# Side-chain preferences of a minibinder for a bacterial M14 peptidase domain

An isoleucine on a loop of the target, flanked by asparagine and glycine, offers a hydrophobic foothold just ahead of an arginine. The target is a bacterial peptidase M14 carboxypeptidase A domain-containing protein, and the binder is a 63-residue minibinder with three helices. All structures and binding effects described here come from computation, not measurement.

Target sequence: MMRAALLLLASALALPLHAQLPVKSYGQDLVDQVVARNPGLLVIVLHVSPPNVPNYPIIASNIGRIGKIADDDDMRVITTEKTNLEIAHGGKRFEVELVLRDVAGTNLGALGLVFPYKNGDDKKALEKKAVGIRDWLAKRILNAANLVEHHPYEPLATTKTHAQKLVDDMLSRHSELIVLAMHVTPPKAKDNIILASNFGRIGKKGDDDDMKVINSGEPIVGVYGEGKRYGVELPLRDAANKTIGALSLGFRYNSGDDEKAFLARAEKVRDELQKRIPSVESLAELDP

Starting binder: MTEEEKEAFIDWIIEQAEDFVKKNGEDEYFDSEEDKENFRAFLKQKLDDGNWPQLKRFLKYLE

Backbone model:
Amino acid sequence: MMRAALLLLASALALPLHAQLPVKSYGQDLVDQVVARNPGLLVIVLHVSPPNVPNYPIIASNIGRIGKIADDDDMRVITTEKTNLEIAHGGKRFEVELVLRDVAGTNLGALGLVFPYKNGDDKKALEKKAVGIRDWLAKRILNAANLVEHHPYEPLATTKTHAQKLVDDMLSRHSELIVLAMHVTPPKAKDNIILASNFGRIGKKGDDDDMKVINSGEPIVGVYGEGKRYGVELPLRDAANKTIGALSLGFRYNSGDDEKAFLARAEKVRDELQKRIPSVESLAELDP
Amino acid sequence: MTEEEKEAFIDWIIEQAEDFVKKNGEDEYFDSEEDKENFRAFLKQKLDDGNWPQLKRFLKYLE
């Protein structure tokens, strides 16, 4: 025990925690998805300061350069929150740099986007596309630390499941909902895990709070996210009203908001979702 | 691809990036040798994963 602990500490001391930015990160997976979904986009770059990492380095991109710190133009976007537009590279590129935001609207840093351009192209349409990409990303980012989590979070994790389709659909139907995760024990598995979410971490094992909700049936609620979010965790049930896991819901919160209203909204989302879950087996089914 | 073919392709991509900034009258593409080595690791990961759409997108940017 002591020798194993010392070896682990020596390994940690050999690598400065804040200086290491993973190449295989959740942020890089989001970048890869953006490129795949946007065939006209040439470049995407995320400048973010994760915990204990200053100066908004590139943490994910389709052009590499992980660790390059933000320059004055990047910092101007971050500090003023004003979009920057530029025709570049001999008039052949249109560059849009926007504030990158998380699910609660918190400023995370800068998002750099580059499109092909020629004289006469519709710059307003390109800017609108850039805003669409920023908003798509914001709906999938818990916070700066989330972006630098290793991805896949577990080696065999997949978002190609019925559970993930249901999570995505419920988020689209309920604009006030900013976080949704299903915590279930998949068929033939031993552990309760995140089966679906809008923020990755597929396969992450449940904690004591998840099990407490499952076992007691009592919700867990509270303000979190530096006072900007309200969380509700409820029993997740199938269409036969059998408890099959826990449902984590998050809402944007302002001081003085009616906390009982959030619980009622969360229960409504859970009840809608319950009707669409024949069984836990149905949630784990692969669905491209 | 063999590992040698991957390294040659990475070398060629790096040359394209360096030529791109040169022909556009810009400074160096890489800030340091460390930046360049991190870029090599990034490209290696993309090649190992077979992520050809990402690489093609980058090369199109460099046109």

Each step makes a substitution in the running best, initially the starting binder, and is compared with it.

## Helix 3 and the loop after helix 1

Step 1, Y61I, lowers predicted affinity. In the starting design, this tyrosine on binder helix 3 rests against target L42, V43, R93 and V114, and its backbone hydrogen-bonds to R93. The isoleucine variant cannot be placed on the target with confidence. A short, branched side chain probably fails to cover this surface as a flat ring does, and the substitution is dropped.

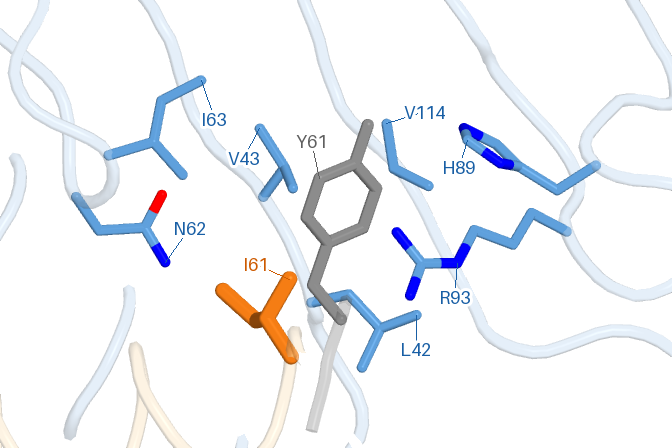
Y61I near target L42, V43, R93 and V114, with the old side chain in gray, the new one in orange and target residues in blue. Each close-up shows one of several predicted models, with close polar atoms joined by dashes; the discussion ignores those that don't recur across predictions.

With E26T in step 2, predicted affinity is essentially unchanged. Binder E26, in the loop after helix 1, hydrogen-bonds to target H89, whereas threonine finds no stable partner. Other contacts rearrange, with binder Y29 gaining a hydrogen bond to the target I63 backbone and binder D31 losing its salt bridge to target K68. The bond to H89 appears dispensable, but the starting design remains the running best.

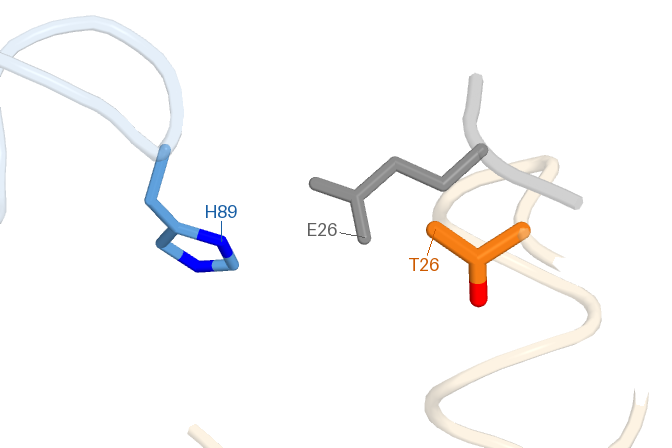
E26T beside target H89.

Predicted affinity is much lower for L62G in step 3. Binder L62, at the end of helix 3, has no persistent contact with the target, yet the glycine variant has no reliable docked position. Interface contacts do not explain this result. Glycine may loosen the helix next to Y61 or remove packing within the binder. Leucine stays.

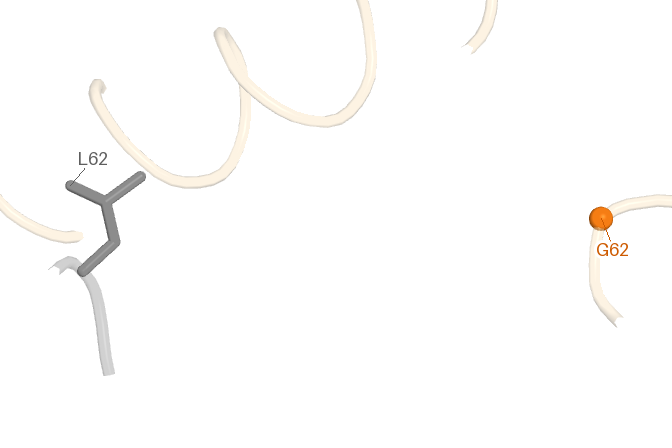
L62G, with the variant laid onto the earlier design's pose and no target residue close enough to be drawn.

Step 4, R57M, also leaves predicted affinity far lower. From binder helix 3, R57 hydrogen-bonds to the backbone of target V35, N38 and L41 and lies against V35, P39, L41 and L42. With methionine, the binding pose becomes uncertain. Methionine offers a long nonpolar chain but cannot donate hydrogen bonds, which suggests that arginine's guanidinium group anchors the binder where the target helix turns into a loop. R57 is retained.

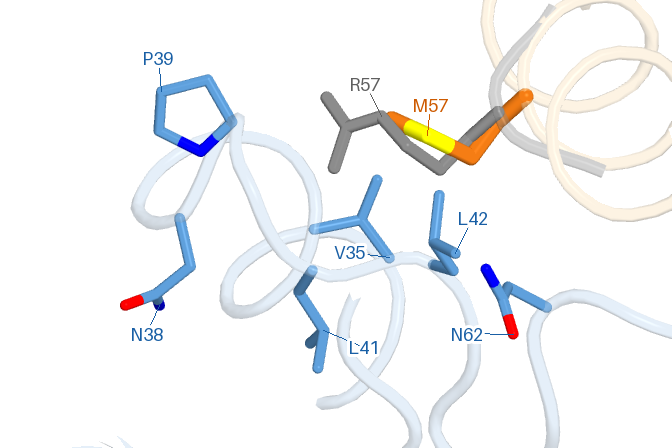
R57M among target V35, N38, P39, L41 and L42.

## Helix 2 and the preceding loop

Q45N, in step 5, gives higher predicted affinity. On binder helix 2, glutamine touches target V23 and K24, while the shorter asparagine touches only K24. Elsewhere, binder Y29 gains a hydrogen bond to the target I63 backbone, and binder Y61 now meets I63. The bond from binder E26 to target H89 disappears, as do the salt bridges from binder D31 and D35 to target R65.

The smaller amide may let the binder settle more favorably around I63, although similar gains accompany E26T without benefit. The Q45N design becomes the running best.

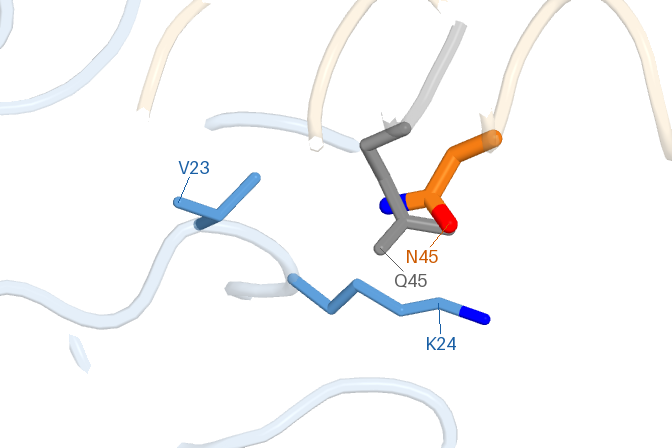
Q45N beside target V23 and K24.

In step 6, Y29F yields lower predicted affinity. The binder's loop tyrosine hydrogen-bonds to the target I63 backbone and leans on R65. Phenylalanine loses these interactions and has a hydrogen bond from its own backbone to R65 instead. Binder Y61 also leaves I63, while the E26, D31 and D35 interactions lost in step 5 return. The tyrosine hydroxyl seems to be worth more than those recovered polar contacts, and Y29 is kept.

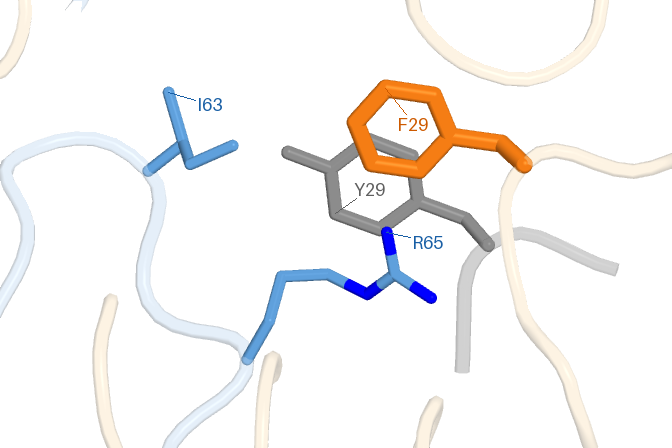
Y29F with target I63 and R65.

## Helix 3 against the hydrophobic surface

Predicted affinity falls sharply with Y61Q in step 7. In the running best, binder Y61 sits against target V43 and I63. Glutamine keeps the V43 contact and the backbone hydrogen bond to R93, but touches L42 in place of I63. Binder D31 regains its salt bridge to target R65. Together with Y61I, this suggests that the site needs a broad aromatic ring, which neither a polar chain nor a small aliphatic one replaces. Tyrosine stays.

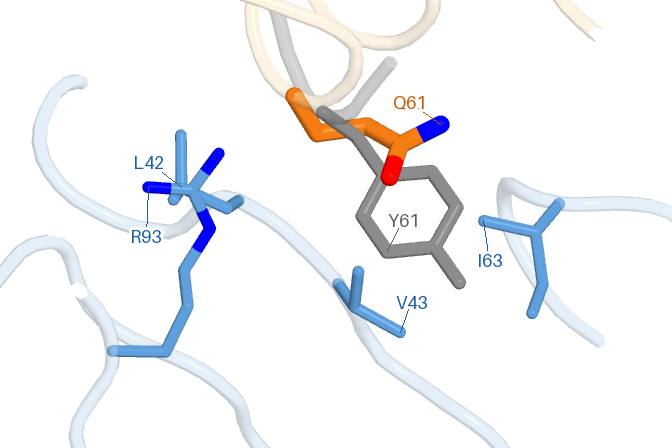
Y61Q near target L42, V43, I63 and R93.

Step 8 tests R57Q, and predicted affinity is much lower. Arginine's hydrogen bonds to the backbone of target V35, N38 and L41 give way to a model with no dependable pose. Glutamine can donate hydrogen bonds, but it is shorter and uncharged. As with methionine, the likely deficit is a guanidinium group able to reach neighboring backbone carbonyls at once. The running best is unchanged.

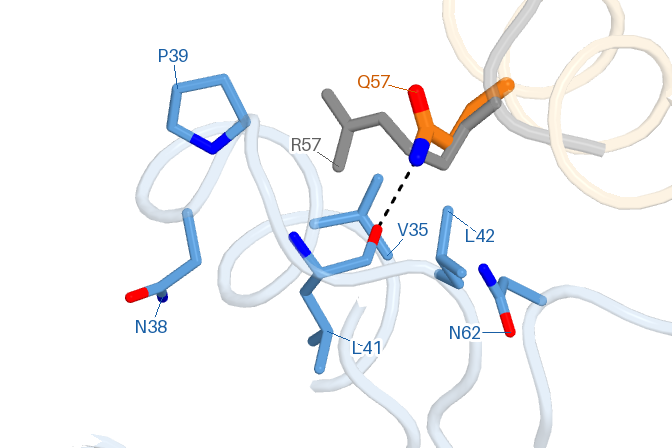
R57Q facing target V35, N38, P39, L41 and L42.

## The binder loop and the aromatic contacts

For E26I in step 9, predicted affinity is lower. Binder E26 now only grazes target H89, whereas isoleucine settles against target I63 in a shifted pose. Binder N24, E28 and Y29 pick up contacts with target R93, H89 and V43, respectively. In exchange, binder F20 leaves target H89, F39 leaves G64, and Y29 loses its bond to the I63 backbone. Since threonine is tolerated here, a fully hydrophobic side chain may be drawing the loop into a poorer arrangement. The substitution is discarded.

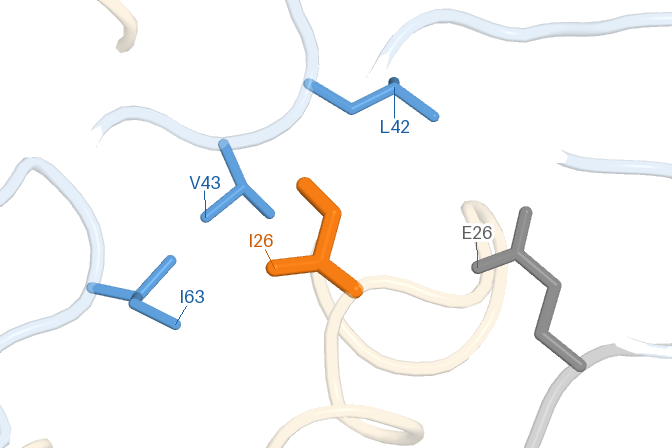
E26I near target L42, V43 and I63, with the old binder laid onto the new pose.

Step 10, F42Y, makes predicted affinity much higher. On binder helix 2, phenylalanine contacts target Q28 and N62, while tyrosine lies against V23 and Q28. Binder D35 gains contact with target R65 and a hydrogen bond to the I66 backbone, and binder N38 comes to rest on target P22.

No hydrogen bond is evident for the new hydroxyl. It may instead favor a ring position in this partly polar region that seats the rest of helix 2 better. The design carrying Q45N + F42Y becomes the running best.

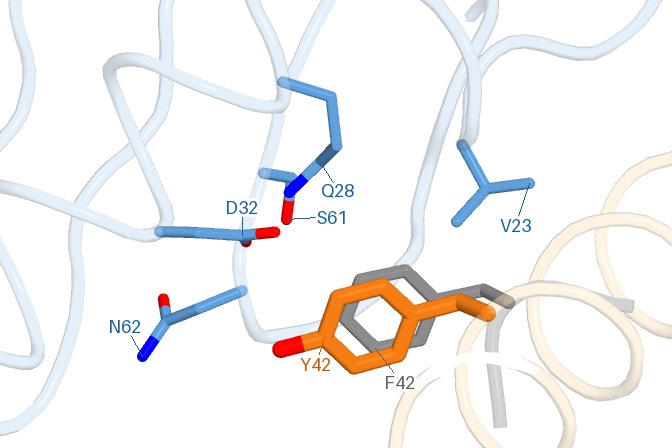
F42Y among target V23, Q28, D32, S61 and N62.

## Contacts along the edges

F20H in step 11 results in lower predicted affinity. Phenylalanine on binder helix 1 lies against target H89, which histidine scarcely reaches, and binder N38 loses its contact with target P22. The larger, less polar ring probably gives the better surface against H89, so F20 remains.

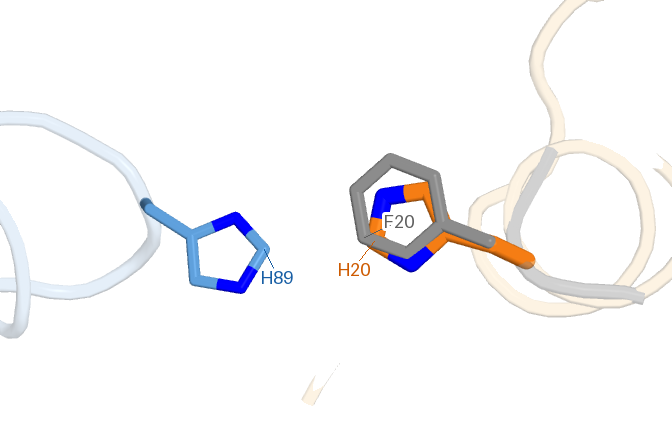
F20H beside target H89, with the old binder laid onto the new pose.

Predicted affinity is lower with N38E in step 12. Asparagine on binder helix 2 sits on target P22, whereas glutamate only brushes target H18 and I66. Binder R57 gains packing with target L41, but binder Y42 and N45 both lose target V23. A longer, charged side chain seems to fit poorly beside the proline and to disturb its neighbors. Asparagine is kept.

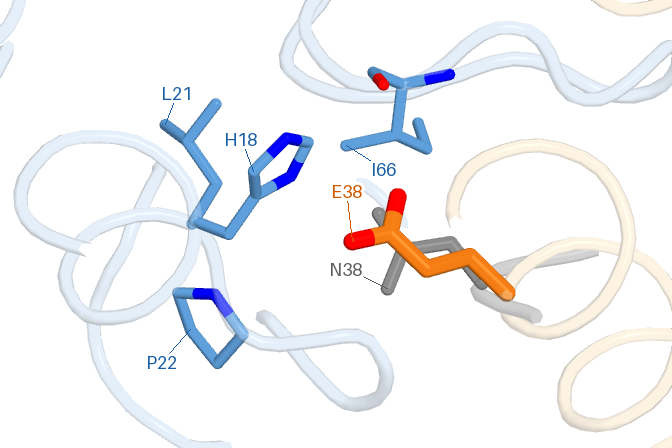
N38E near target H18, L21, P22 and I66.

Step 13, E26D, leaves predicted affinity about the same. Neither acid holds a lasting contact with the target at this binder loop position. Shortening a side chain that probably faces solvent has little effect, and the running best keeps glutamate.

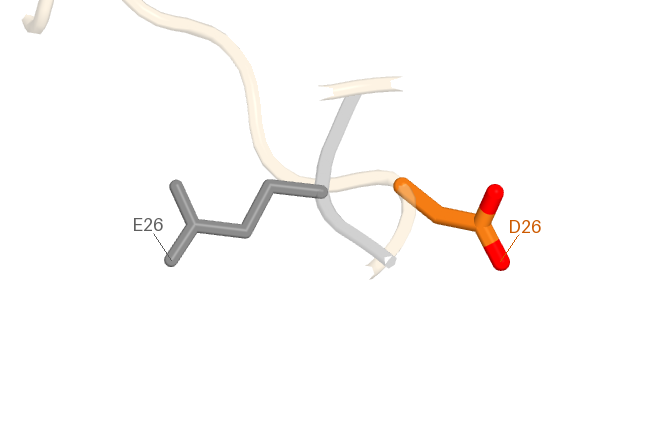
E26D, with no target residue close enough to be drawn.

With A41R in step 14, predicted affinity drops. Alanine on binder helix 2 lightly touches target L21 and V23, and arginine merely skims V23. Several contacts gained with F42Y vanish: binder D35 with the target I66 backbone, binder N38 with target P22, and binder Y42 with target V23. The bulky, charged residue probably keeps helix 2 from seating against this nonpolar loop, so it is not adopted.

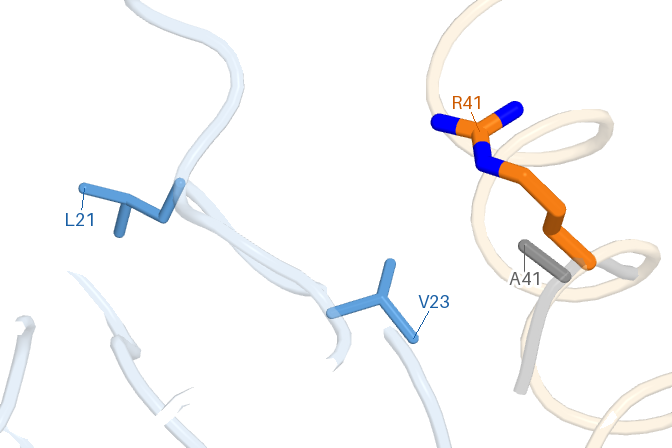
A41R beside target L21 and V23.

## The resulting interface

The best design overall carries Q45N + F42Y. Its predicted affinity is much higher than that of the starting binder, and its interface is modelled with confidence.

Final binder: MTEEEKEAFIDWIIEQAEDFVKKNGEDEYFDSEEDKENFRAYLKNKLDDGNWPQLKRFLKYLE

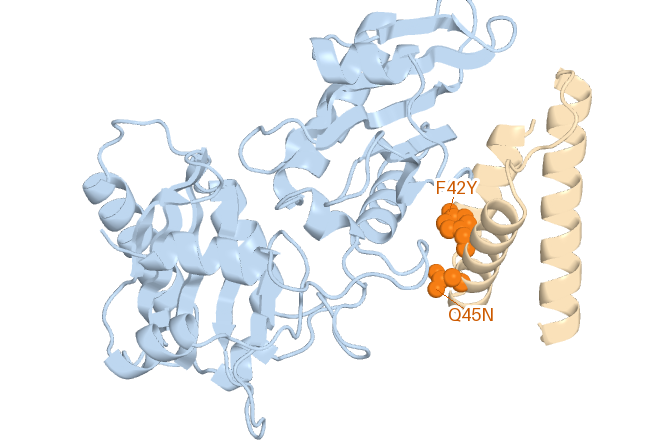
The whole final complex, with the target in pale blue, the binder in pale orange and the side chains that differ from the start as orange spheres.

## What the target favors

On binder helix 3, the predictions favor arginine at position 57, bonding to the backbone of target V35, N38 and L41. They also favor an aromatic ring at 61 against target V43 and I63, with leucine beside it at 62.

On helix 2, they favor tyrosine at 42 against target V23 and Q28, with compact neighbors: asparagine at 38 and 45, and alanine at 41. Binder Y29 supplies a hydrogen bond to the target I63 backbone, and binder F20 covers target H89. Binder F39 and F58 also contact target I63, and binder K46 pairs with target D32, but these positions are untested.

The predictions argue against replacing R57, losing the ring at 61 or the hydroxyl at 29, and placing histidine at 20, glycine at 62, or long charged residues at 38 and 41. Position 26 tolerates the polar residues tried, but not isoleucine.